Side-chain swaps in a minibinder against a Bdellovibrio response regulator domain

The binder covers a patch of helices and loops, part nonpolar and part charged, on a response regulatory domain-containing protein from Bdellovibrio sp. CG11_big_fil_rev_8_21_14_0_20_39_38. Every structure and binding effect described here is computed, and none is measured.

Target sequence: MRLLLIDDNSEILSALKDYCLSMNLASFITTANSGREALGFCSSQDFDGIICDFEMPELDGITVFILMKEMLLKMPPFIIFSGNVEIAKHMAQEKNLDIHALINKPHFEQLTDALKDIKSQKGMKD

Starting minibinder, 71 residues: MEIIVEEISLEEFKKRFGLDEIDIPAGSVKIFIDRDEDTNTLYPYRVLRAENGEVEVREFRVKPKSRRRRR

Predicted complex (target, then binder):
Amino acid sequence: MRLLLIDDNSEILSALKDYCLSMNLASFITTANSGREALGFCSSQDFDGIICDFEMPELDGITVFILMKEMLLKMPPFIIFSGNVEIAKHMAQEKNLDIHALINKPHFEQLTDALKDIKSQKGMKD
Amino acid sequence: MEIIVEEISLEEFKKRFGLDEIDIPAGSVKIFIDRDEDTNTLYPYRVLRAENGEVEVREFRVKPKSRRRRR
């Protein structure tokens, strides 16, 4: 499973990457420090799932979701993983966005469950 | 935060980016991103080449929401 991890904090990105690899949740991981960088990667690569922070400079995680939904031919499952998820939940409900999961840091178990659900939906087994 | 979407012609897009041609396969999408450093506005562009070879360009304008408390 190919994942895109988006967070403006490099230490969090490193921890997320290590976690996903150690738990066999991904075979290939791309990291982005911003929504702008993430959109650039989506122009040249296909991903099976996206994990995105909410609170980021320039583009928040909800805005990243909306842009990707509008711009990509095939929108992969998108997860918000944030230290402050309640605002993102409100915005997603208000805009009726089909975000796969919105999860508070540091609930890695919930993240693992969401990623296993994506893997099952794609019929992927490793 | 506001997202404004506008369709523009391929020729207009080429002029803005200084491009002579766009090399993408039929049935594919390429994303270009420009940033106006003066306003800090982000301009993602979606370039779609349809299966029949026709090209559609959409400009996305992402700008911070204005605050109107000081008036």

Each step makes one or more swaps in the baseline, the best binder so far, and is judged against it.

Step 1. Binding after M1Q, S28D, K30R and V62T is predicted to be weaker, and no reliable pose emerges. In the baseline, the binder's loop residue Met1 lies on target Leu59 and Thr63, and its Val62 on target Leu59 and Leu67. Polar replacements plausibly suit these leucines less well, although the four swaps cannot be separated.

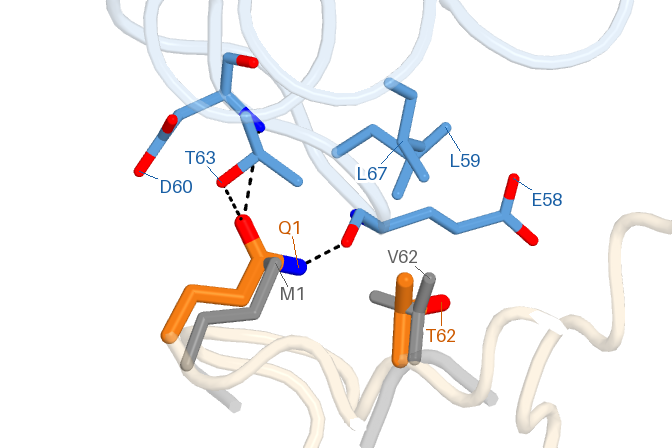
M1Q and V62T near target Leu59, Thr63 and Leu67, with old side chains gray, new ones orange and target residues blue. In every panel, a dashed line is a polar contact in that particular model; the text counts only contacts that most of the models share.

Step 2. With G27N, V29T and F60H, modelled target engagement is greatly reduced, and the binder cannot be placed with confidence. Its strand residues Val29 and Phe60 had covered target Leu73 and the Leu67, Glu70 and Met71 patch, respectively. Both become more polar, which may weaken that packing.

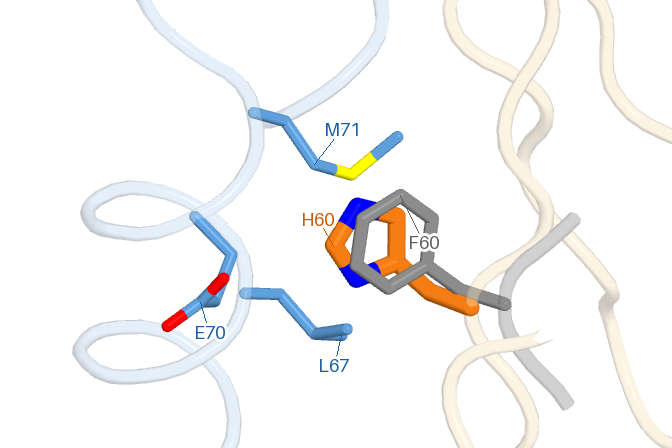
F60H, overlaid on the earlier pose, with target Leu67, Glu70 and Met71.

Step 3. Taken on its own, P64L appears to favor binding strongly in the prediction. The binder's loop proline made no lasting contact, whereas leucine rests against target Glu58 and Leu59. The longer nonpolar side chain probably adds buried surface at this end of the site. P64L enters the baseline.

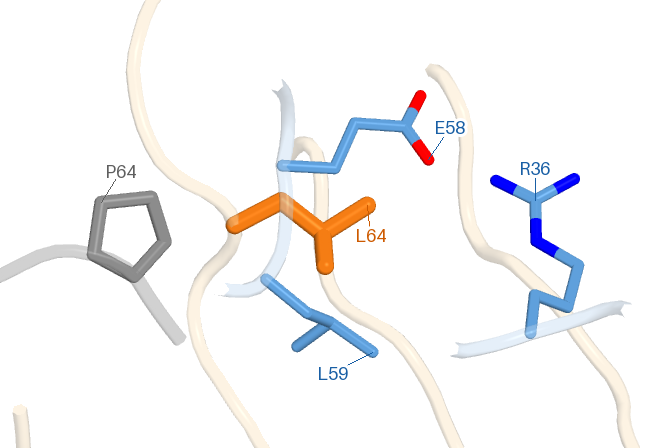
P64L with target Arg36, Glu58 and Leu59, the old binder overlaid on the new pose.

Step 4. Binding after V29T, K63P and K65S is predicted to be much weaker, with no dependable pose. Binder Lys65 had lain against target Glu58, the two sharing a backbone hydrogen bond. Serine shortens that side chain and proline constrains the nearby backbone, but the swap facing target Leu73 could equally be responsible.

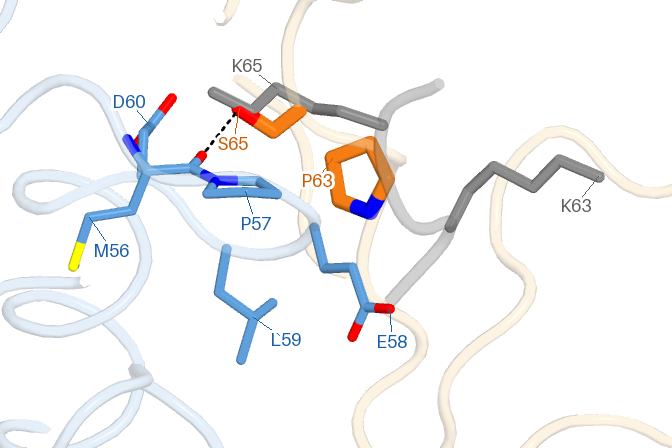
K65S and K63P near target Pro57, Glu58, Leu59 and Asp60.

Step 5. With V29T alone, computed engagement falls far below the baseline, and the pose is uncertain. Threonine replaces one valine methyl with a hydroxyl where the binder meets target Leu73. In this setting, the hydroxyl may lack a partner to offset the loss of nonpolar contact.

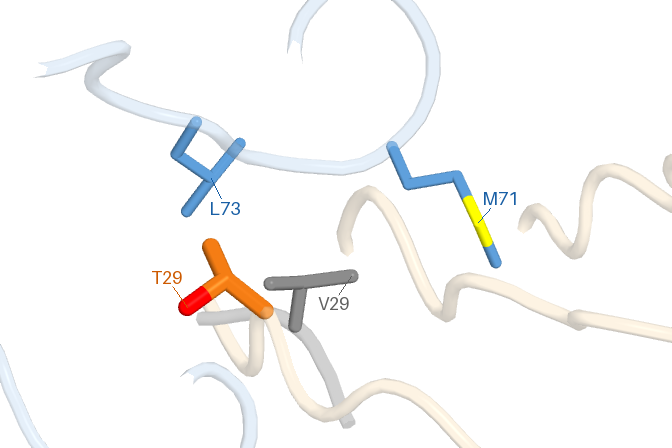
V29T, overlaid on the earlier pose, with target Met71 and Leu73.

Step 6. By itself, R35E appears to disfavor predicted binding strongly, leaving no trustworthy pose. On the binder's second strand, Arg35 forms a salt bridge with target Glu58 while sitting near the like charge of target Arg36. Reversing its charge could trade one attraction and one repulsion for another pair, so charge alone does not explain the drop.

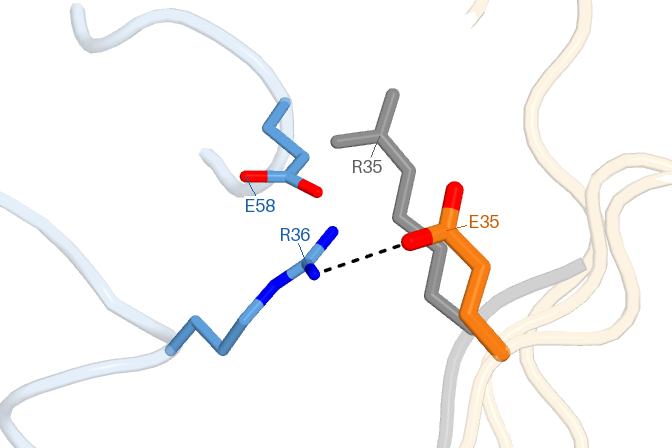
R35E with target Arg36 and Glu58.

Step 7. Binding after Y45L is expected to be much weaker, and the model settles on no clear pose. Binder Tyr45, on the third strand, only grazes target Met71, so its contacts do not account for the result.

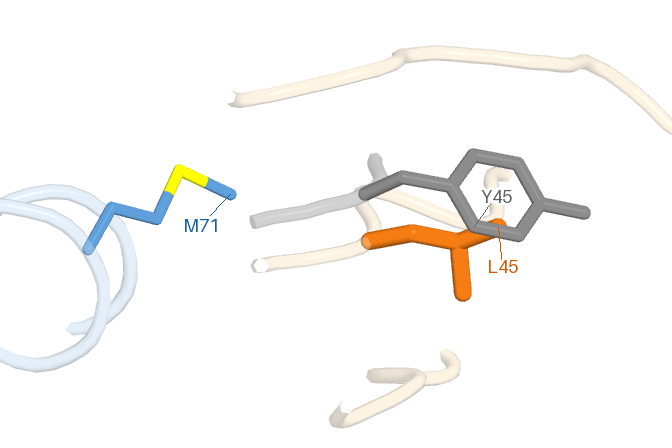
Y45L with target Met71.

Step 8. With F60N, modelled engagement is reduced. The binder's phenylalanine lay against target Glu70 and Met71, whereas asparagine only brushes these and Leu67. Binder Val5 and Arg58 gain contacts with target Glu70, the latter a salt bridge, but these apparently cannot replace the ring's broad nonpolar surface.

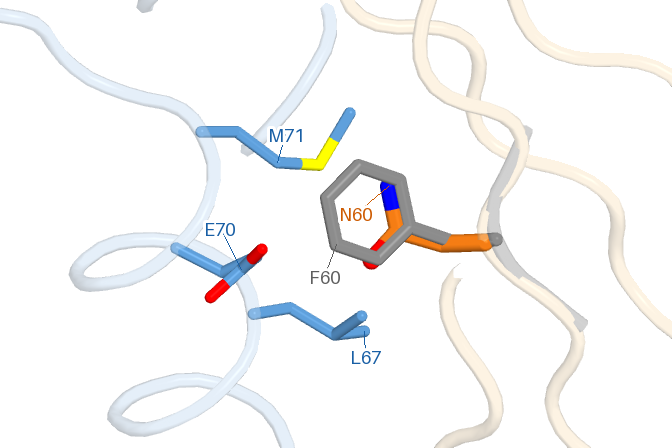
F60N with target Leu67, Glu70 and Met71.

Step 9. Taken together, I31V, I33Y, Y45V and F60K appear to disfavor binding heavily in the model, which finds no reliable pose. Binder Ile31 had rested on target Ser43 and Met71, and binder Ile33 on target Arg36 and Leu39. One shrinks, the other grows, and the ring at binder position 60 gives way to a charge, so no single cause stands out.

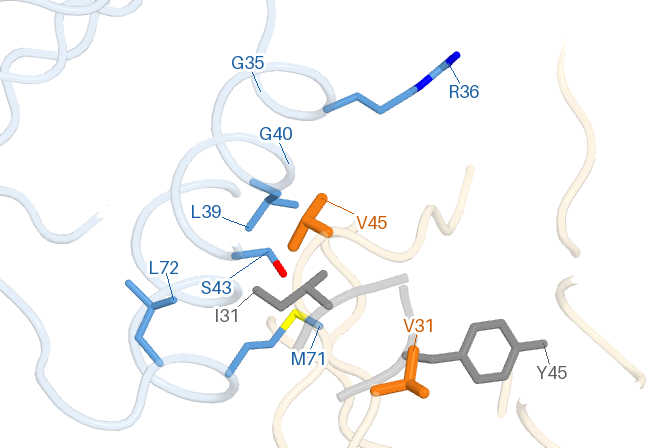
I31V and Y45V, overlaid on the earlier pose, near target Leu39, Ser43 and Met71.

Step 10. Binding after R70S is predicted to be about the same. Neither side chain at this position in the binder's tail holds a steady contact with the target, which fits the outcome. The baseline is unchanged.

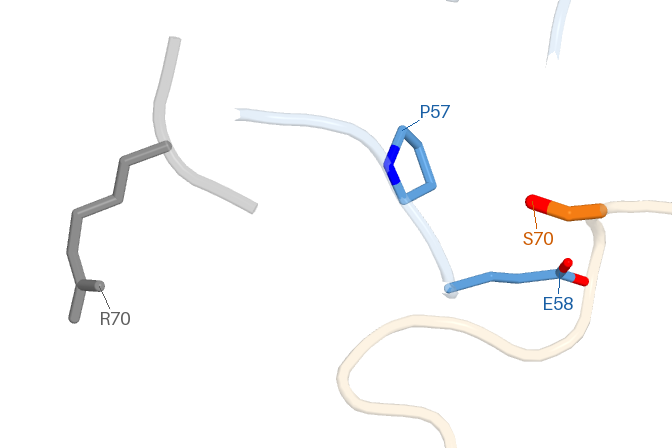
R70S with target Pro57 and Glu58, the old binder overlaid on the new pose.

Step 11. With R35E, L48N and R70S, computed engagement improves. Binder Glu35 forms a salt bridge with target Arg36, though it lies near target Glu58, and binder Asn48 only skims target Leu73, where leucine had packed. R35E alone did badly and R70S was neutral, so the gain seems to depend on L48N or on the combination; the contacts do not show why. All three swaps are carried forward.

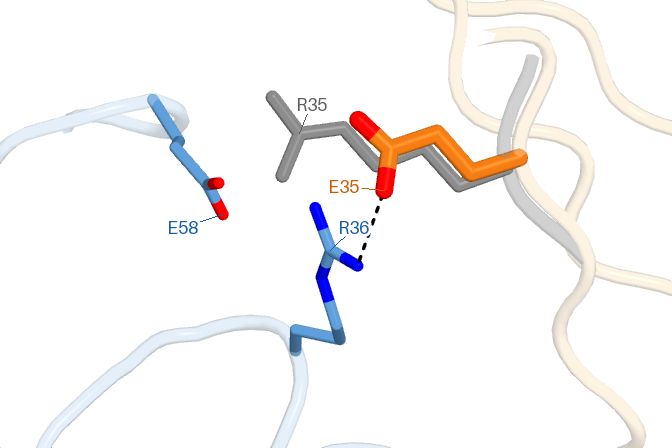
R35E with target Arg36 and Glu58.

Step 12. Taken on its own, L42Y appears to disfavor predicted binding strongly. On the binder's third strand, tyrosine keeps leucine's contacts with target Arg36 and Leu59 and adds Leu39, but binder Ile33 loses touch with target Arg36. The larger ring may crowd the neighboring packing.

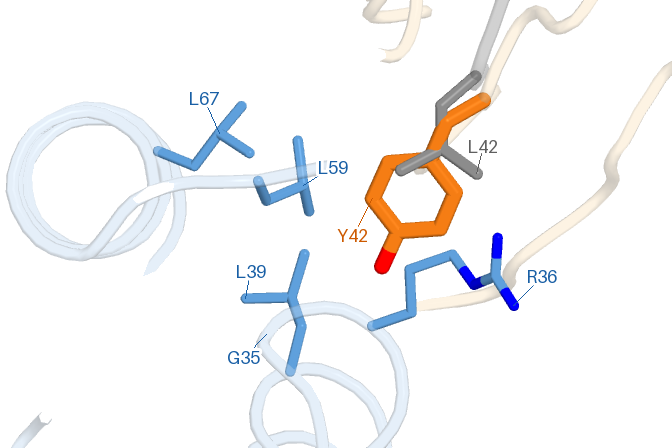
L42Y with target Arg36, Leu39 and Leu59.

Step 13. Binding after E35N, R58E, V62A and R67G is predicted to be much weaker. Binder Asn35 cannot keep the salt bridge to target Arg36, and binder Ala62 no longer reaches target Leu67. Binder positions 58 and 67 also lose light contacts with target Glu70 and Glu58, respectively. These losses probably outweigh a new contact between binder Lys65 and target Asp60.

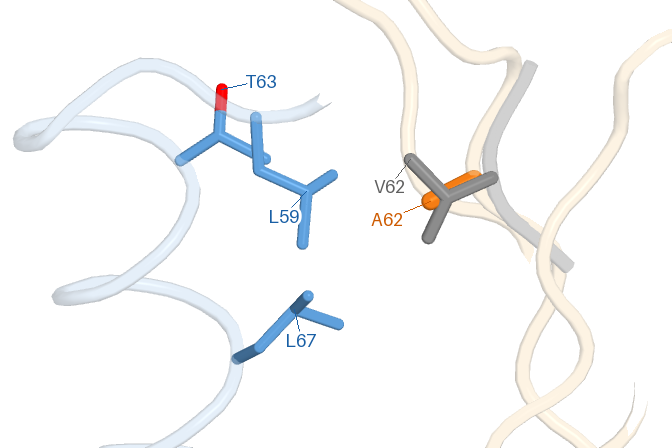
V62A with target Leu59, Thr63 and Leu67.

Step 14. With V29T, A50Y and K65S, modelled engagement is sharply reduced. Binder Thr29 still meets target Leu73, binder Tyr50 finds no steady partner, and binder Ser65 keeps the backbone hydrogen bond to target Glu58 while adding another. Binder Arg46 shifts its hydrogen bond from the backbone of target Met71 to that of Glu70. These modest changes do not explain so large a drop.

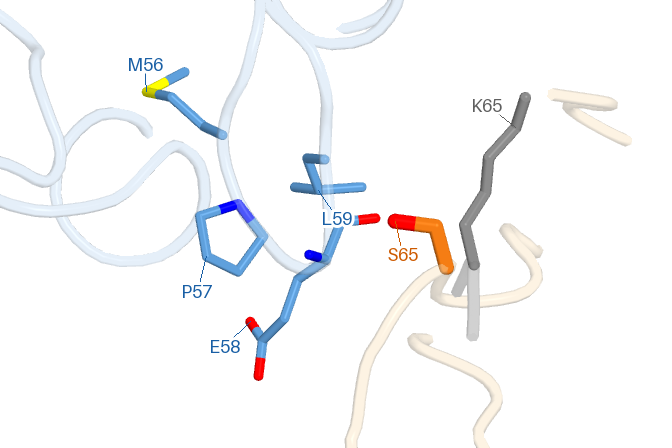
K65S with target Pro57, Glu58 and Leu59.

Step 15. As a set, I31F, F60N and V62L appear to disfavor computed binding strongly, and no convincing pose remains. Binder positions 31 and 62, facing target Met71 and Leu67 respectively, gain bulk and may be too crowded. Position 60 loses its ring, a swap already unfavorable in step 8.

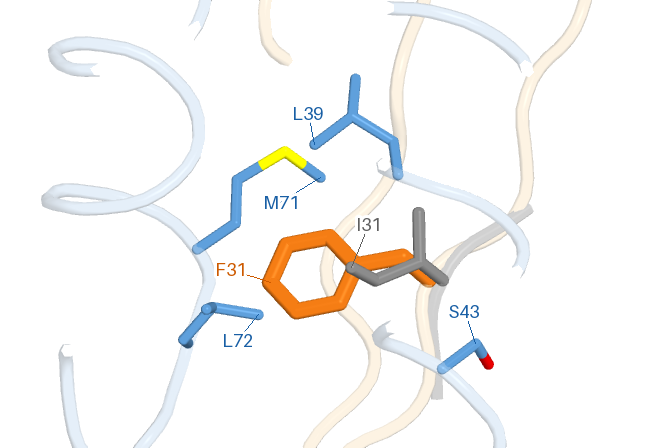
I31F, overlaid on the earlier pose, with target Leu39, Ser43 and Met71.

Step 16. Binding after V29T, D38E, R46A and A50Y is predicted to be stronger. Binder Thr29 now pairs backbone to backbone with target Ser44, rests on target Leu72 and hydrogen-bonds to the backbone of target Leu73. Binder Tyr50 and Asn48 both lie against target Leu73, and Asn48 bonds to the backbone of target Met71, which the shortened Ala46 no longer does. Binder Ile31 gains target Cys42, while binder Glu38 has no steady contact. V29T and A50Y fared badly in step 14, so removing the long arginine may let this edge settle differently, though D38E and the retained Lys65 also distinguish the two variants. All four swaps join the baseline.

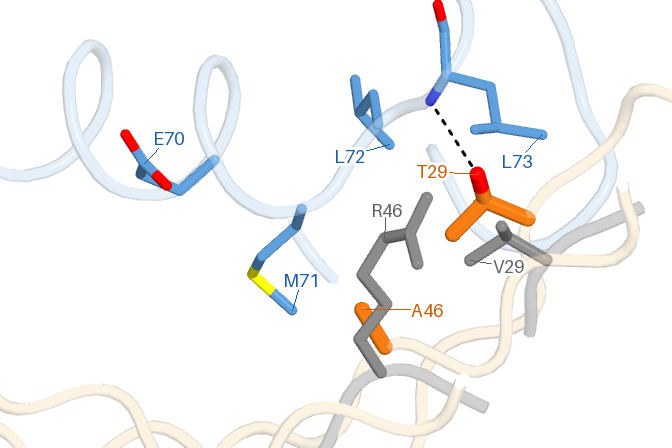
V29T and R46A with target Glu70, Met71, Leu72 and Leu73.

Step 17. With M1A, L64Q, K65E and R67F, predicted engagement is greatly reduced. Binder Ala1 still touches target Thr63, but binder Gln64 loses target Leu59 and only grazes Glu58. The salt bridges from binder Lys65 to target Asp60 and from binder Arg67 to target Glu58 disappear, as does the backbone bond at position 65. A tail with less positive charge probably suits this acidic loop poorly.

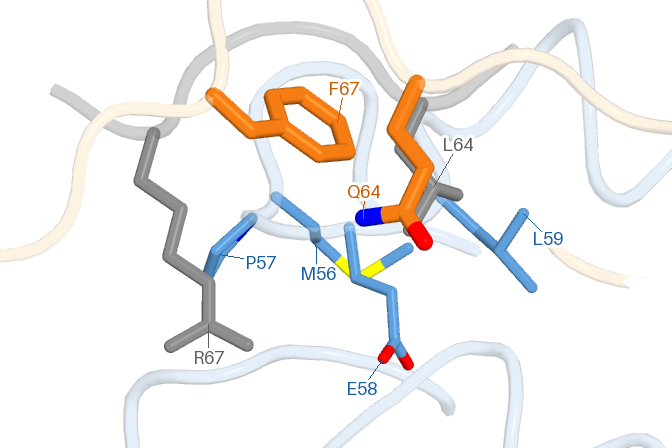
R67F and L64Q with target Pro57, Glu58 and Leu59, the old binder overlaid on the new pose.

Step 18. Taken together, A46Q, N48H, L64A and R67V appear to disfavor binding strongly in the prediction. Binder Gln46 gains the hydrogen bond to the backbone of target Met71 that His48 gives up. Binder Ala64 falls short of target Leu59, binder Val67 trades the salt bridge with target Glu58 for contact with Pro57, and binder Thr29 loses its bond to target Leu73. Both ends of the interface seem to loosen.

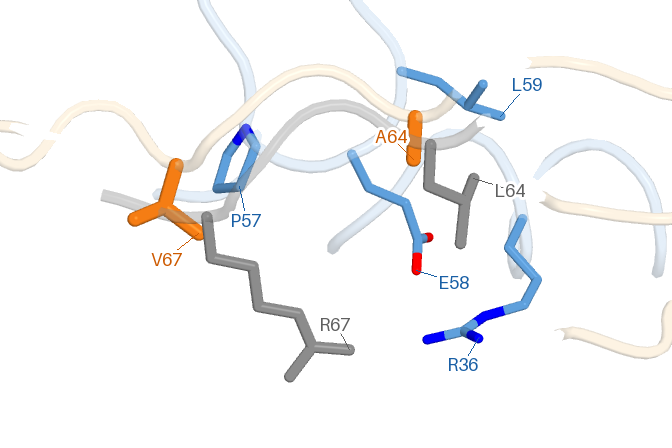
R67V and L64A with target Arg36, Pro57, Glu58 and Leu59.

The best design overall comes from step 16 and carries V29T, R35E, D38E, R46A, L48N, A50Y, P64L and R70S. It is predicted to bind far better than the starting design, with a confidently modelled interface.

Final sequence: MEIIVEEISLEEFKKRFGLDEIDIPAGSTKIFIDEDEETNTLYPYAVNRYENGEVEVREFRVKLKSRRRSR

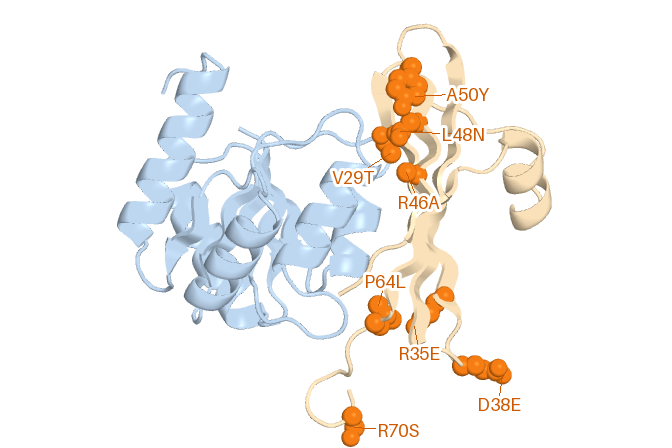
The final complex, with the target pale blue, the binder pale orange and side chains that differ from the start as orange spheres.

The predictions favor nonpolar cover over target Leu39, Leu59, Leu67 and Met71, supplied by binder Ile3, Ile31, Ile33, Phe60, Val62 and Leu64. Single swaps most clearly support leucine at 64 and phenylalanine at 60. Around this core, they favor binder Lys65 and Arg67 against target Asp60 and Glu58, and binder Arg58 against target Glu70. Binder Glu35 suits target Arg36, and Thr29, Ala46, Asn48 and Tyr50 suit the target's Met71 to Leu73 edge, but these gains appear only in combinations. The predictions argue against introducing V29T or R35E alone, putting tyrosine at binder position 42 or leucine at 45, making position 60 polar, or stripping the tail of its contacts with the target's acidic loop.